# An antibody Fv against a Shewanellaceae methyltransferase domain

The surface we are covering is a short helix, the turn that follows it, and a neighbouring stretch of beta sheet. It belongs to a methyltransferase domain-containing protein from Shewanellaceae, and our binder is an antibody Fv. Every structure and outcome here is a computer prediction, untested by experiment.

The target sequence: MHHCLVCHGHARYFYQDKKRSYFNCTACGFICSDPNTHLPQSVFKQRLGNEKMKLQAKHATFISTVITEFQKQQAQCLRILNYGYPLDGDLMDKIIGFGHLFFQFNPFDEVDSKMLKQKYDVIINYRVLEHFANPKRDWLLQSRLLKQGGWVIVETQLLNDPAAFNSWHFINDATRISFYQAQTLNYLAELCELSEVFNNGTLIVLKKN

The starting binder: VH: EVQLQESGPSLVKPSQTLSLTCSVTGDSVTSNLWSWIRKFPGNKLEYMGYINVKGVTRYHPSLKSRISITRDTSKNQYYLQLNSVTTEDTATYYCARYPSSYWGQGTSVTVSS VL: DIVLTQSPATLSVTPGDSVSLSCRASQSEPSYYHWYQQKSHESPRLLIKYLTYRESGIPSRFSGSGSGTDFTLSINSVETEDFGMYFCQQMSERGSTFGGGTKLEIK

This is the structural model for those sequences.
């Protein structure tokens, strides 16, 4: 593993625990686990689904909060995409109650490409970045799906201090294969022609130029 | 557990205003899209409009000049007002939560002189 | 306005047959698509929402599919309780419309 999956720069061996080896890009700060230690695809899908089902209510609350902030700013009828693990139909009903169009695309189980043939005002990434096997592809895809002046909204946890990586509880989850620092997001935003509007390390708001 | 019931007149004269009430139990009129739909003779359904969580309404374009949907959160009710009715407004009127099987029983309204 | 055209207008079948009901949109754009059943003297019953999500309590013999402008409700092994009217509905930023309906009747 000598190439960064984000910027194609040099990735150096960084850390190893009992289960996985990790490589850190010297240019953009992206950290990924060794592909040889990734879960088999069927196991990955099952474990990811089980964990994301536990988060359904928090995920829906996050989206409702985002929608409420956009309604204060006079957005009438927005086209909104959940990019990640899908919410169930009952939670979709609640989100639709705000009067926007809400769509879902699951990048981990791509059986329906209909959502990819249309453009969106807002794309939401809720606790999903660390699961992307090809983050460059997922970010460029989202940029292509955005309308001009559209928004990418991310809820995640950035690595603030690389020296604390070995004690960071997120590395205990084998479905988390990619880890991001602020400089990684800066690179991805520039690549995708997005401007950062807000970033507190857990909520990141980007706007397409 | 969610129940909706329409109430209002069964007969309205042309040029008058049709006013219907939807009483909701088991859910709040501020929690979803709350709709009015009508079914014409001949089984044609028309989506008339809705009121959303924030009280914002949207109406079928052909009705926009004469329709009003409002609500009273203290009574947990929402209302349809359709002005200047004609015989073409004769239909069964439903209130419904969108999208769901939670529809009222329907109220038949005839517009006739 | 997005016009939904349902075909056929009437579909005559024997219990046990498998059938598909067609709904075609006049324009290709992002919309929600739903399927309802309405029996005589009853309010509409939601079968499928958001194209493929079967509503709670709906038998597994009902399924929804589609792409582009063509959408289908499938009923695998029709039962006698399934006879009645079927409507598709869409919701988009242009508003909501229903199809003209398909009557499913015994042959």
């Amino acid at each position: 593993m000598h190439h960064c999956l984000v910027c194609h720069g040099h990735a150096r061996y960084f850390y190893q625990d009992k289960k996985r080896s990790y490589f850190n890009c010297t240019a953009c700060g992206f950290i990924c686990s060794d592909p040889n230690t990734h879960l088999p695809q069927s196991v990955f899908k099952q474990r990811l689904g089980n964990e994301k089902m536990k988060l359904q209510a928090k995920h829906a609350t996050f989206i409702s909060t985002v929608i409420t902030e956009f309604q204060k700013q006079q957005a009438q009828c927005l086209r909104i995409l959940n990019y990640g693990y899908p919410l169930d139909g009952d939670l979709m009903d609640k989100i639709i109650g705000f009067g926007h169009l809400f769509f879902q695309f699951n990048p981990f189980d791509e059986v329906d490409s209909k959502m990819l043939k249309q453009k969106y005002d807002v794309i939401i990434n809720y606790r999903v970045l660390e699961h992307f096997a090809n983050p460059k592809r997922d970010w460029l895809l989202q940029s292509r799906l955005l309308k001009q002046g559209g928004w990418v909204i991310v809820e995640t946890q950035l690595l603030n201090d690389p020296a604390a990586f070995n004690s960071w509880h997120f590395i205990n989850d084998a479905t988390r294969i990619s880890f991001y620092q602020a400089q990684t997001l800066n690179y991805l935003a520039e690549l995708c022609e997005l401007s950062e509007v807000f970033n507190n390390g857990t909520l990141i708001v980007l706007k397409k130029n | 557990e969610v129940q909706l019931q329409e109430s209002g007149p069964s007969l309205v004269k042309p040029s008058q205003t049709l006013s219907l009430t939807c009483s909701v139990t088991g859910d709040s009129v501020t929690s979803n899209l709350w709709s009015w739909i009508r079914k014409f003779p001949g089984n044609k359904l028309e989506y008339m409009g809705y009121i959303n969580v924030k009280g914002v309404t949207r109406y079928h374009p052909s009705l926009k000049s004469r329709i009003s949907i409002t609500r009273d959160t203290s009574k947990n009710q929402y209302y349809l007002q359709l002005n200047s009715v004609t015989t073409e407004d004769t239909a069964t009127y439903y209130c419904a939560r969108y999208p769901s099987s939670y529809w009222g029983q329907g109220t038949s309204v005839t517009v006739s002189s | 306005d997005i016009v939904l055209t349902q075909s056929p207008a009437t579909l005559s079948v024997t219990p046990g047959d498998s059938v598909s009901l067609s709904c075609r949109a006049s324009q290709s754009e992002p919309s929600y698509y739903h399927w309802y059943q309405q029996k005589s003297h009853e309010s509409p019953r939601l079968l499928i929402k958001y194209l493929t999500y079967r509503e709670s309590g709906i038998p597994s013999r009902f399924s929804g599919s589609g792409s582009g402008t063509d959408f289908t409700l499938s009923i695998n092994s029709v039962e006698t309780e399934d006879f009645g009217m079927y409507f598709c509905q869409q919701m988009s930023e242009r508003g909501s419309t229903f199809g003209g309906g398909t009557k499913l009747e015994i042959k």

Binder residues carry H: for the heavy chain or L: for the light, and target residues have no prefix. Numbering runs sequentially along each chain, without an antibody scheme.

The helix presents acidic Asp90 and Asp93 alongside hydrophobic Met92 and Ile96, and ends at Gly97 and Phe98. The sheet contributes Arg79 and the run from Leu101 to Gln104. Each design is made from the best one so far, which we call the template, and is compared with it.

## The helix and its flanks

We begin in CDR-L2. If L:Y50W is engineered into this binder, the target is predicted to find it a far looser partner. L:Tyr50 lies against Met92, Asp93 and Ile96, and hydrogen-bonds to Asp93, so its ring and hydroxyl suit a patch that is both greasy and charged. With tryptophan, no reliable pose emerges. Perhaps the larger ring cannot reproduce that fit, but we have no trustworthy contacts to check. We keep the tyrosine.

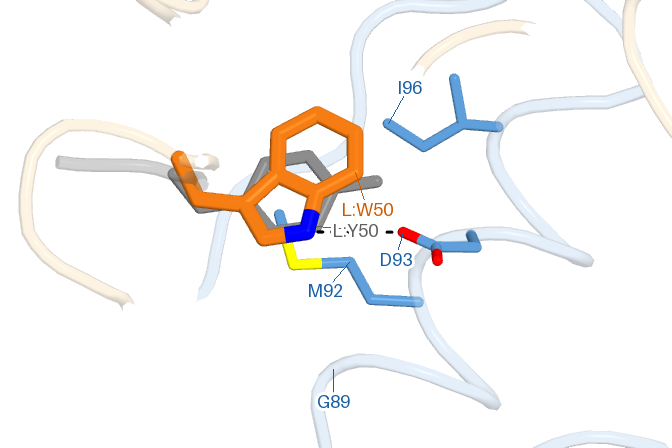
L:Y50W beside Gly89, Met92, Asp93 and Ile96, with the old side chain gray, the new one orange and target residues blue, as in all the close-ups. The close-ups each come from a single predicted structure, whose polar contacts are dashed; the text follows the consensus of the predictions, so the two can differ.

Introducing H:Y50S, H:V53F and L:P30R together is expected to lower binding to the target. In CDR-H2, H:Tyr50 only grazes Gly99, and serine makes no consistent contact. Nearby, H:Phe53 reaches Gln71, Ala75, Phe98 and His100, but gives up the backbone hydrogen bond that valine makes with Gly97. In CDR-L1, L:Arg30 leaves Arg79 and bonds to the backbone of Lys114.

Meanwhile H:Asn52 loses its bond to the Phe98 backbone, and CDR-H1 trades the packing of H:Leu33 for hydrogen bonds to Gly97. The new contacts seem not to repay that rearrangement, though we cannot blame any single edit. The template stays.

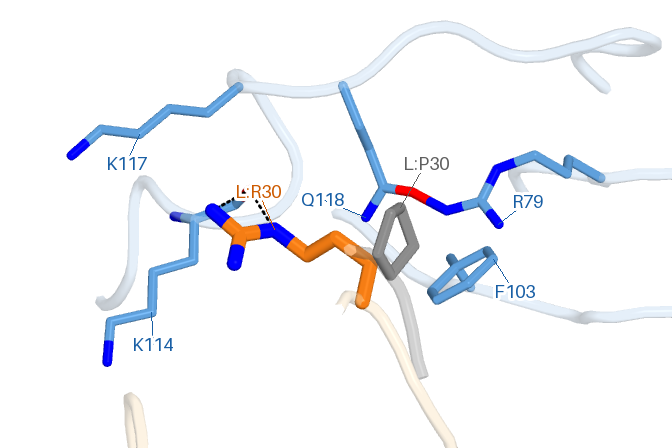
L:P30R with target residues Arg79, Phe103, Lys114, Lys117 and Gln118.

Predicted affinity after L:K49S stands far below that of the template. L:Lys49 is a framework residue, yet it rests on Gly89 and forms salt bridges with both Asp90 and Asp93. Serine is short and neutral, and the model cannot place this variant with confidence. The likely lesson is that these acids need a positive partner, particularly with the negative L:Glu55 close to Asp90. The lysine remains.

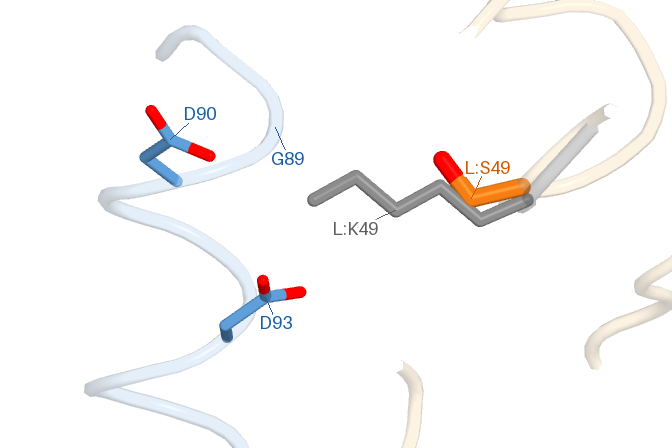
L:K49S, laid onto the template's pose, near Gly89, Asp90 and Asp93.

If H:V53W is engineered in, the target is expected to find the binder a much looser partner. H:Val53 nestles against Gly97 and Phe98, close enough for its backbone to bond with that of Gly97. Tryptophan leaves us without a dependable pose. Since the phenylalanine design also lost that bond, we may suspect that bulk here keeps the backbones apart. Valine stays.

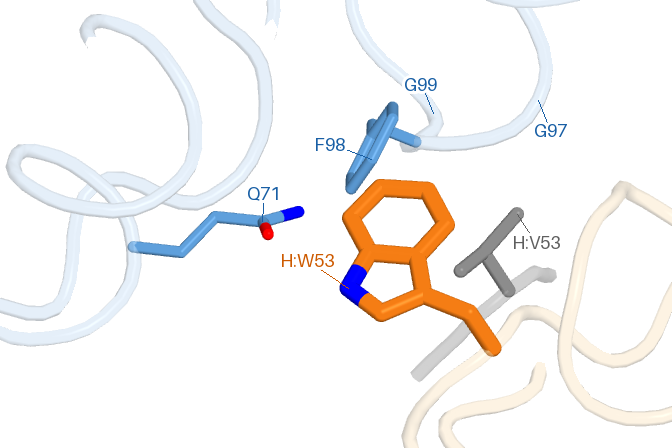
H:V53W, laid onto the template's pose, near Gln71, Gly97, Phe98 and Gly99.

## The light chain across sheet and helix

Introducing L:S31G is predicted to raise binding to the target. This CDR-L1 position just brushes Phe103, both before and after. Around it, L:Tyr32 gains packing on Met92 and loses packing on Phe102, while H:Leu33 eases off Ile96 and H:Asn52 off Phe98. These shifts do not explain the gain. Glycine may let the loop settle more comfortably, but that is conjecture. This design becomes the template.

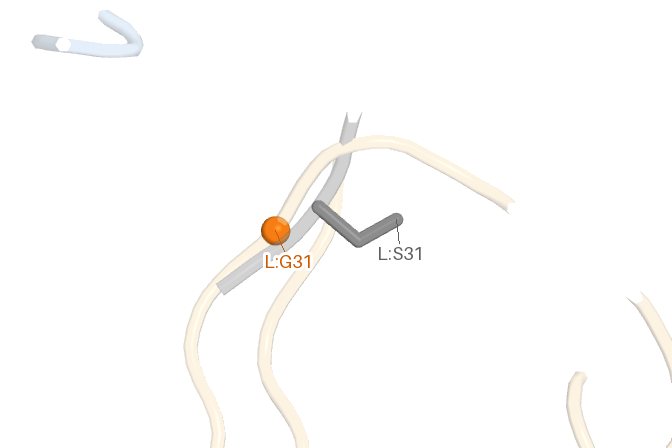
L:S31G, with no target residue close enough to be drawn.

Now we try L:K49S on the glycine-bearing template, and computed affinity after the edit stands far below the template's. Once more, lysine's contact with Gly89 and its bridges to Asp90 and Asp93 give way to an uncertain pose. The same result in both backgrounds strengthens the case for a positive charge here, and we retain it.

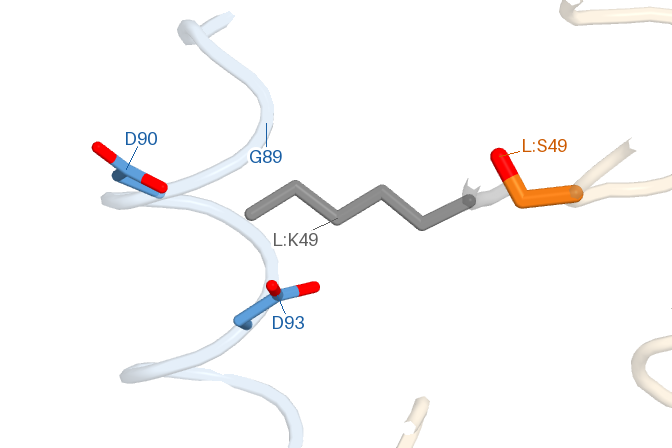
L:K49S beside the target's Gly89, Asp90 and Asp93.

If L:E93V is engineered into CDR-L3, the target is predicted to find the binder a looser partner. L:Glu93 forms a salt bridge with Arg79 and touches Cys77 and Leu101. Valine keeps only the Leu101 contact. L:Glu29 takes up a bridge to Arg79, and H:Leu33 returns to Ile96, but apparently neither makes up the loss. An acid seems the better match at this position, so glutamate stays.

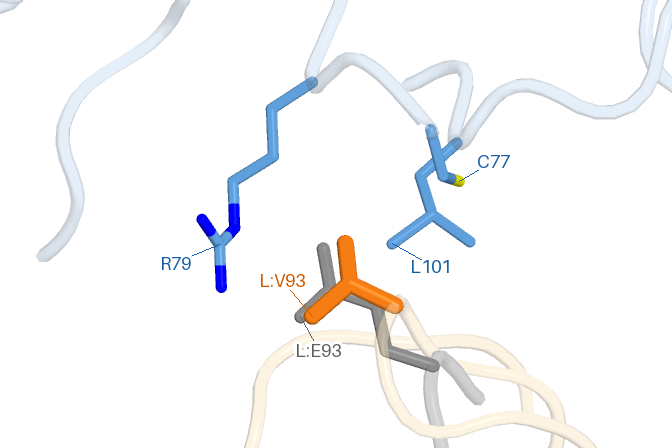
L:E93V with target residues Cys77, Arg79 and Leu101.

## CDR-H1 and the surrounding loops

Introducing H:N32Y is expected to raise binding to the target. H:Asn32, in CDR-H1, hardly reaches Asp93, Lys94 and Gly97. Tyrosine packs against Asp93 and Lys94, and H:Asn52 regains its packing on Phe98. A ring can lie along the carbon portions of charged side chains while leaving their tips in water, which plausibly accounts for the gain. We carry this edit into the template.

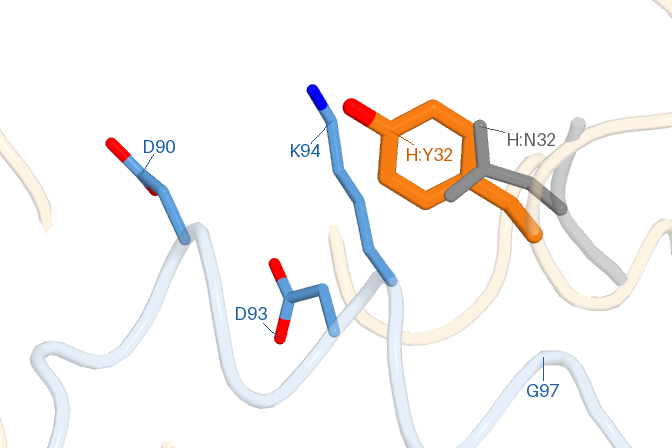
H:N32Y with target residues Asp90, Asp93, Lys94 and Gly97.

Predicted affinity after H:Y32W, L:P30W and L:Y50N stands below that of the template. H:Trp32 covers Asp93 and Lys94 just as tyrosine does. L:Trp30 exchanges proline's packing on Arg79 for a backbone hydrogen bond, keeps Gln118, and extends to Lys114 and Lys117. L:Asn50, however, loses Ile96 and the bond to Asp93, and only skims Met92, which L:Tyr32 also releases.

Uncovering the helix is a plausible cause. It would fit a need for tyrosine at L:50, although this combination cannot isolate it. We adopt none of these edits.

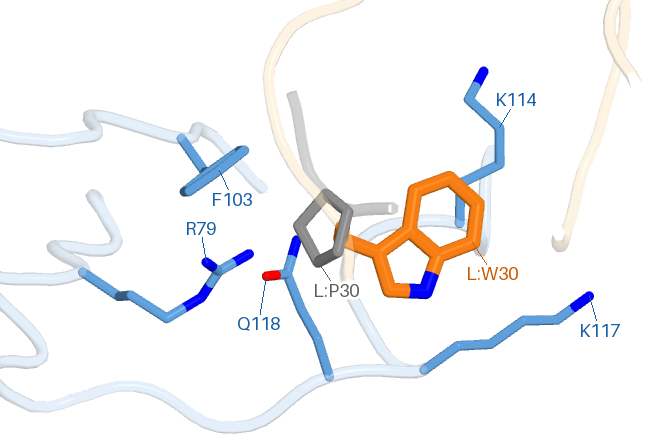
L:P30W with target residues Arg79, Phe103, Lys114, Lys117 and Gln118.

If H:L33D is engineered into CDR-H1, the target is predicted to find the binder a far looser partner. Leucine packs on Ile96 and Gly97. Aspartate keeps Gly97 and bonds to the Phe98 backbone, but loses Ile96. At the same time, H:Asn52 forfeits its own bond to that backbone, and H:Tyr32 comes away from Asp93 and Lys94. A charge probably sits poorly in this nonpolar spot, and the new hydrogen bond merely replaces an old one. Leucine stays.

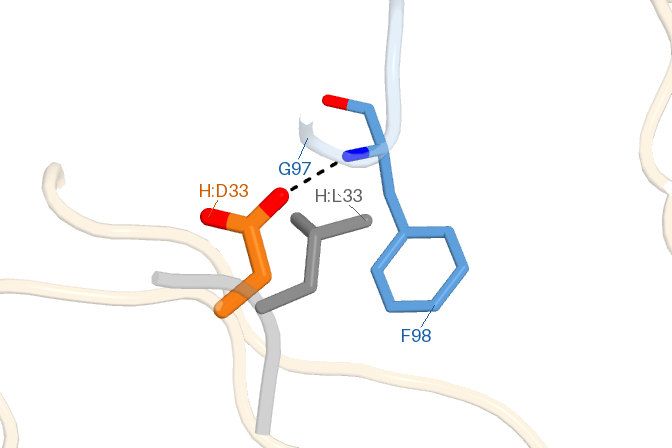
H:L33D near Gly97 and Phe98, with the old binder laid onto the new pose.

## The light-chain loops along the sheet

Introducing L:Y32N, L:Y53R and L:E93D is expected to leave binding to the target about intact. L:Tyr32, in CDR-L1, packs on Met92, Ile96, Leu101 and Phe102 and bonds to the Phe102 backbone, whereas asparagine only brushes the strand. In CDR-L2, L:Arg53 touches Met92 and bonds to the Leu87 backbone, where tyrosine has no lasting contact. L:Asp93 preserves the bridge to Arg79, joined by L:Glu29, though it lets go of Leu101.

Gains may be offsetting losses, or the ring of L:Tyr32 may matter less than its contacts suggest. With no clear advantage, the template is unchanged.

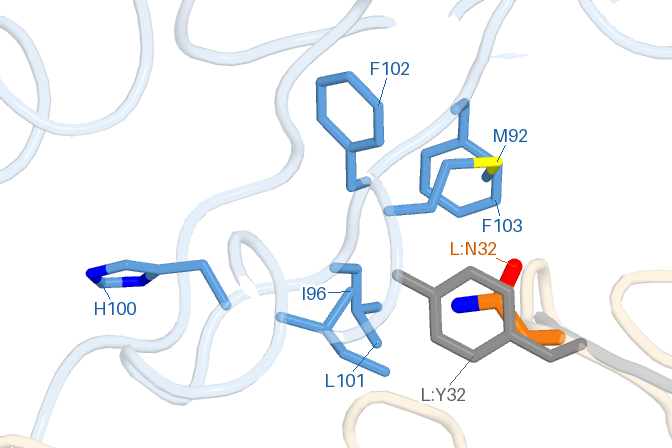
L:Y32N with Met92, Ile96 and the target stretch from His100 to Phe103.

## The end of the helix and the rim

Computed affinity after H:Y32D, H:N52S and L:P30I stands far below that of the template. H:Asp32 replaces the ring's packing with a salt bridge to Lys94. In CDR-H2, H:Ser52 still touches Phe98 but lacks asparagine's bond to its backbone. L:Ile30 keeps Gln118 and swaps packing on Arg79 for a backbone bond. H:Tyr50 gains a bond to Gly99, while H:Pro99 leaves Asp93.

An exposed salt bridge is often worth little, and this one brings an acid toward an already acidic helix. That may contribute, but the effects cannot be separated. We set all three aside.

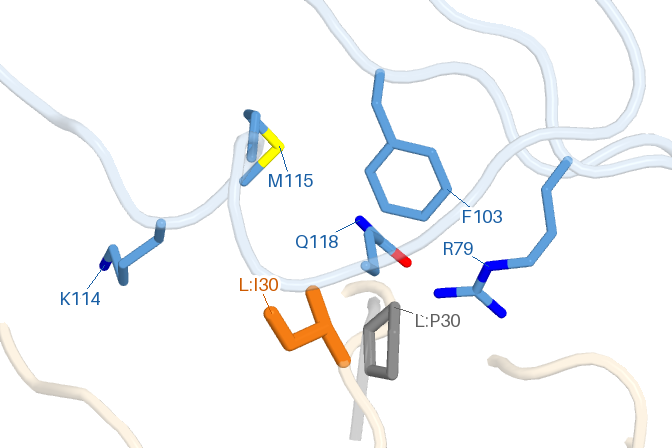
L:P30I with target residues Arg79, Phe103, Lys114, Met115 and Gln118.

If H:L33V, H:V53I and H:P99I are engineered in together, the target is expected to find the binder a much looser partner. The shorter H:Val33 keeps Gly97 but misses Ile96. H:Ile53 keeps Phe98 but loses Gly97, including the backbone bond. In CDR-H3, H:Ile99 gives up proline's packing on Asp93 and scarcely meets Ile96.

H:Asn52 also releases Phe98, H:Tyr32 leaves Lys94, and L:Glu55 draws near the like-charged Asp93. All three edits remain hydrophobic, so this region appears to care about shape as well. The template stands.

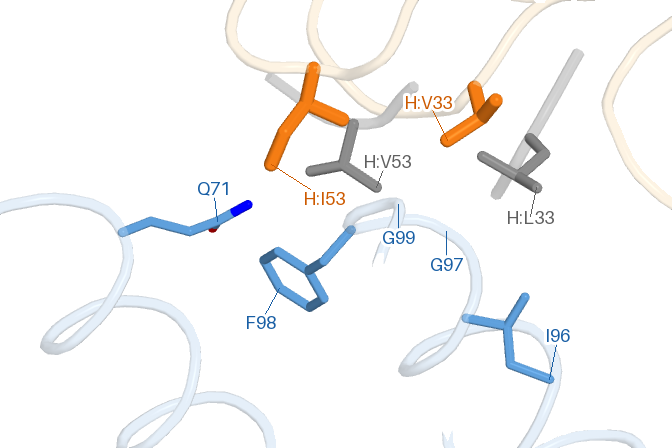
H:L33V and H:V53I with Gln71 and the target stretch from Ile96 to Gly99.

Introducing H:K54L is predicted to leave binding to the target essentially intact. At this CDR-H2 position, lysine and leucine both pack on Phe98, and nothing else changes. Presumably the contact uses lysine's carbon chain and owes little to its charge. We stay with the template.

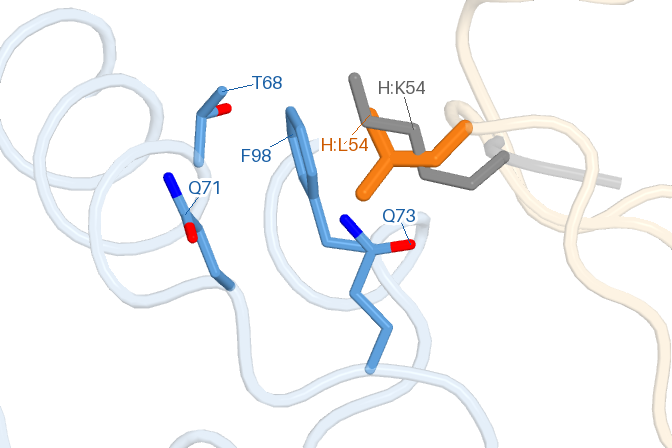
H:K54L with target residues Thr68, Gln71, Gln73 and Phe98.

Predicted affinity after H:K54D, H:R58K and L:Y32N stands above that of the template. H:Asp54 trades packing on Phe98 for a hydrogen bond to Gln71. Position H:58, also in CDR-H2, has no stable target contact as either arginine or lysine. L:Asn32 sheds tyrosine's packing but keeps the bond to the Phe102 backbone.

Elsewhere, H:Arg97 in CDR-H3 forms a salt bridge with Asp93, L:Lys49 packs against that same acid, and L:Tyr50 adds a bond to its backbone. A closer grip on Asp93 may explain the gain, though no single edit can take the credit. All three enter the template.

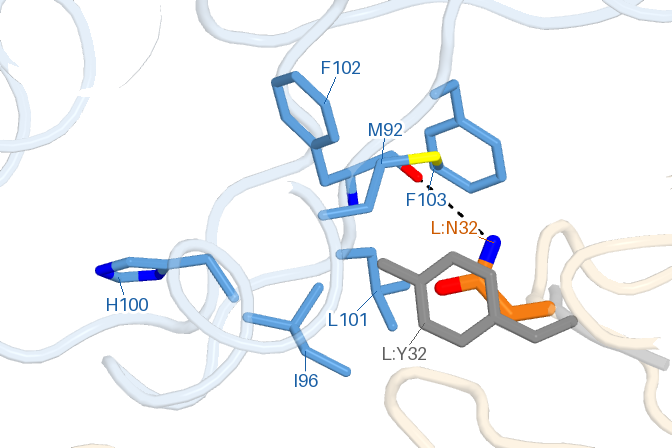
L:Y32N with target residues Met92, Ile96, His100, Leu101, Phe102 and Phe103.

## The whole interface

That design is our overall best, carrying L:S31G, H:N32Y, H:K54D, H:R58K and L:Y32N. Its interface is modelled with confidence, and it is predicted to bind far better than the starting binder.

Its sequence: VH: EVQLQESGPSLVKPSQTLSLTCSVTGDSVTSYLWSWIRKFPGNKLEYMGYINVDGVTKYHPSLKSRISITRDTSKNQYYLQLNSVTTEDTATYYCARYPSSYWGQGTSVTVSS VL: DIVLTQSPATLSVTPGDSVSLSCRASQSEPGNYHWYQQKSHESPRLLIKYLTYRESGIPSRFSGSGSGTDFTLSINSVETEDFGMYFCQQMSERGSTFGGGTKLEIK

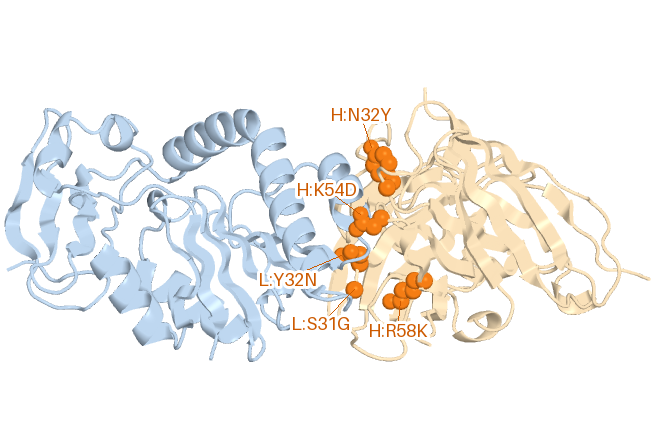
The final complex, with the target pale blue, the binder pale orange and side chains that differ from the start as orange spheres.

So what does this target want? The predictions favor positive charge at Asp90 and Asp93, above all from L:Lys49, with H:Arg97 joining in. They favor tyrosine at L:50, covering Met92 and Ile96 while bonding to Asp93, and tyrosine at H:32, lying over Asp93 and Lys94.

At the end of the helix, they favor a close fit from H:Leu33, H:Val53 and H:Pro99, with backbone bonds from H:Val53 to Gly97 and from H:Asn52 to Phe98. Along the sheet, they favor an acid at L:93 facing Arg79 and glycine at L:31. Positions L:32 and H:54 look more forgiving, and both hold small polar residues in the best design.

The predictions argue against removing the charge at L:49 or L:93, putting an acid at H:33, or enlarging L:50 or H:53. Be wary, too, of new contacts at the rim that come at the expense of the hold on the helix.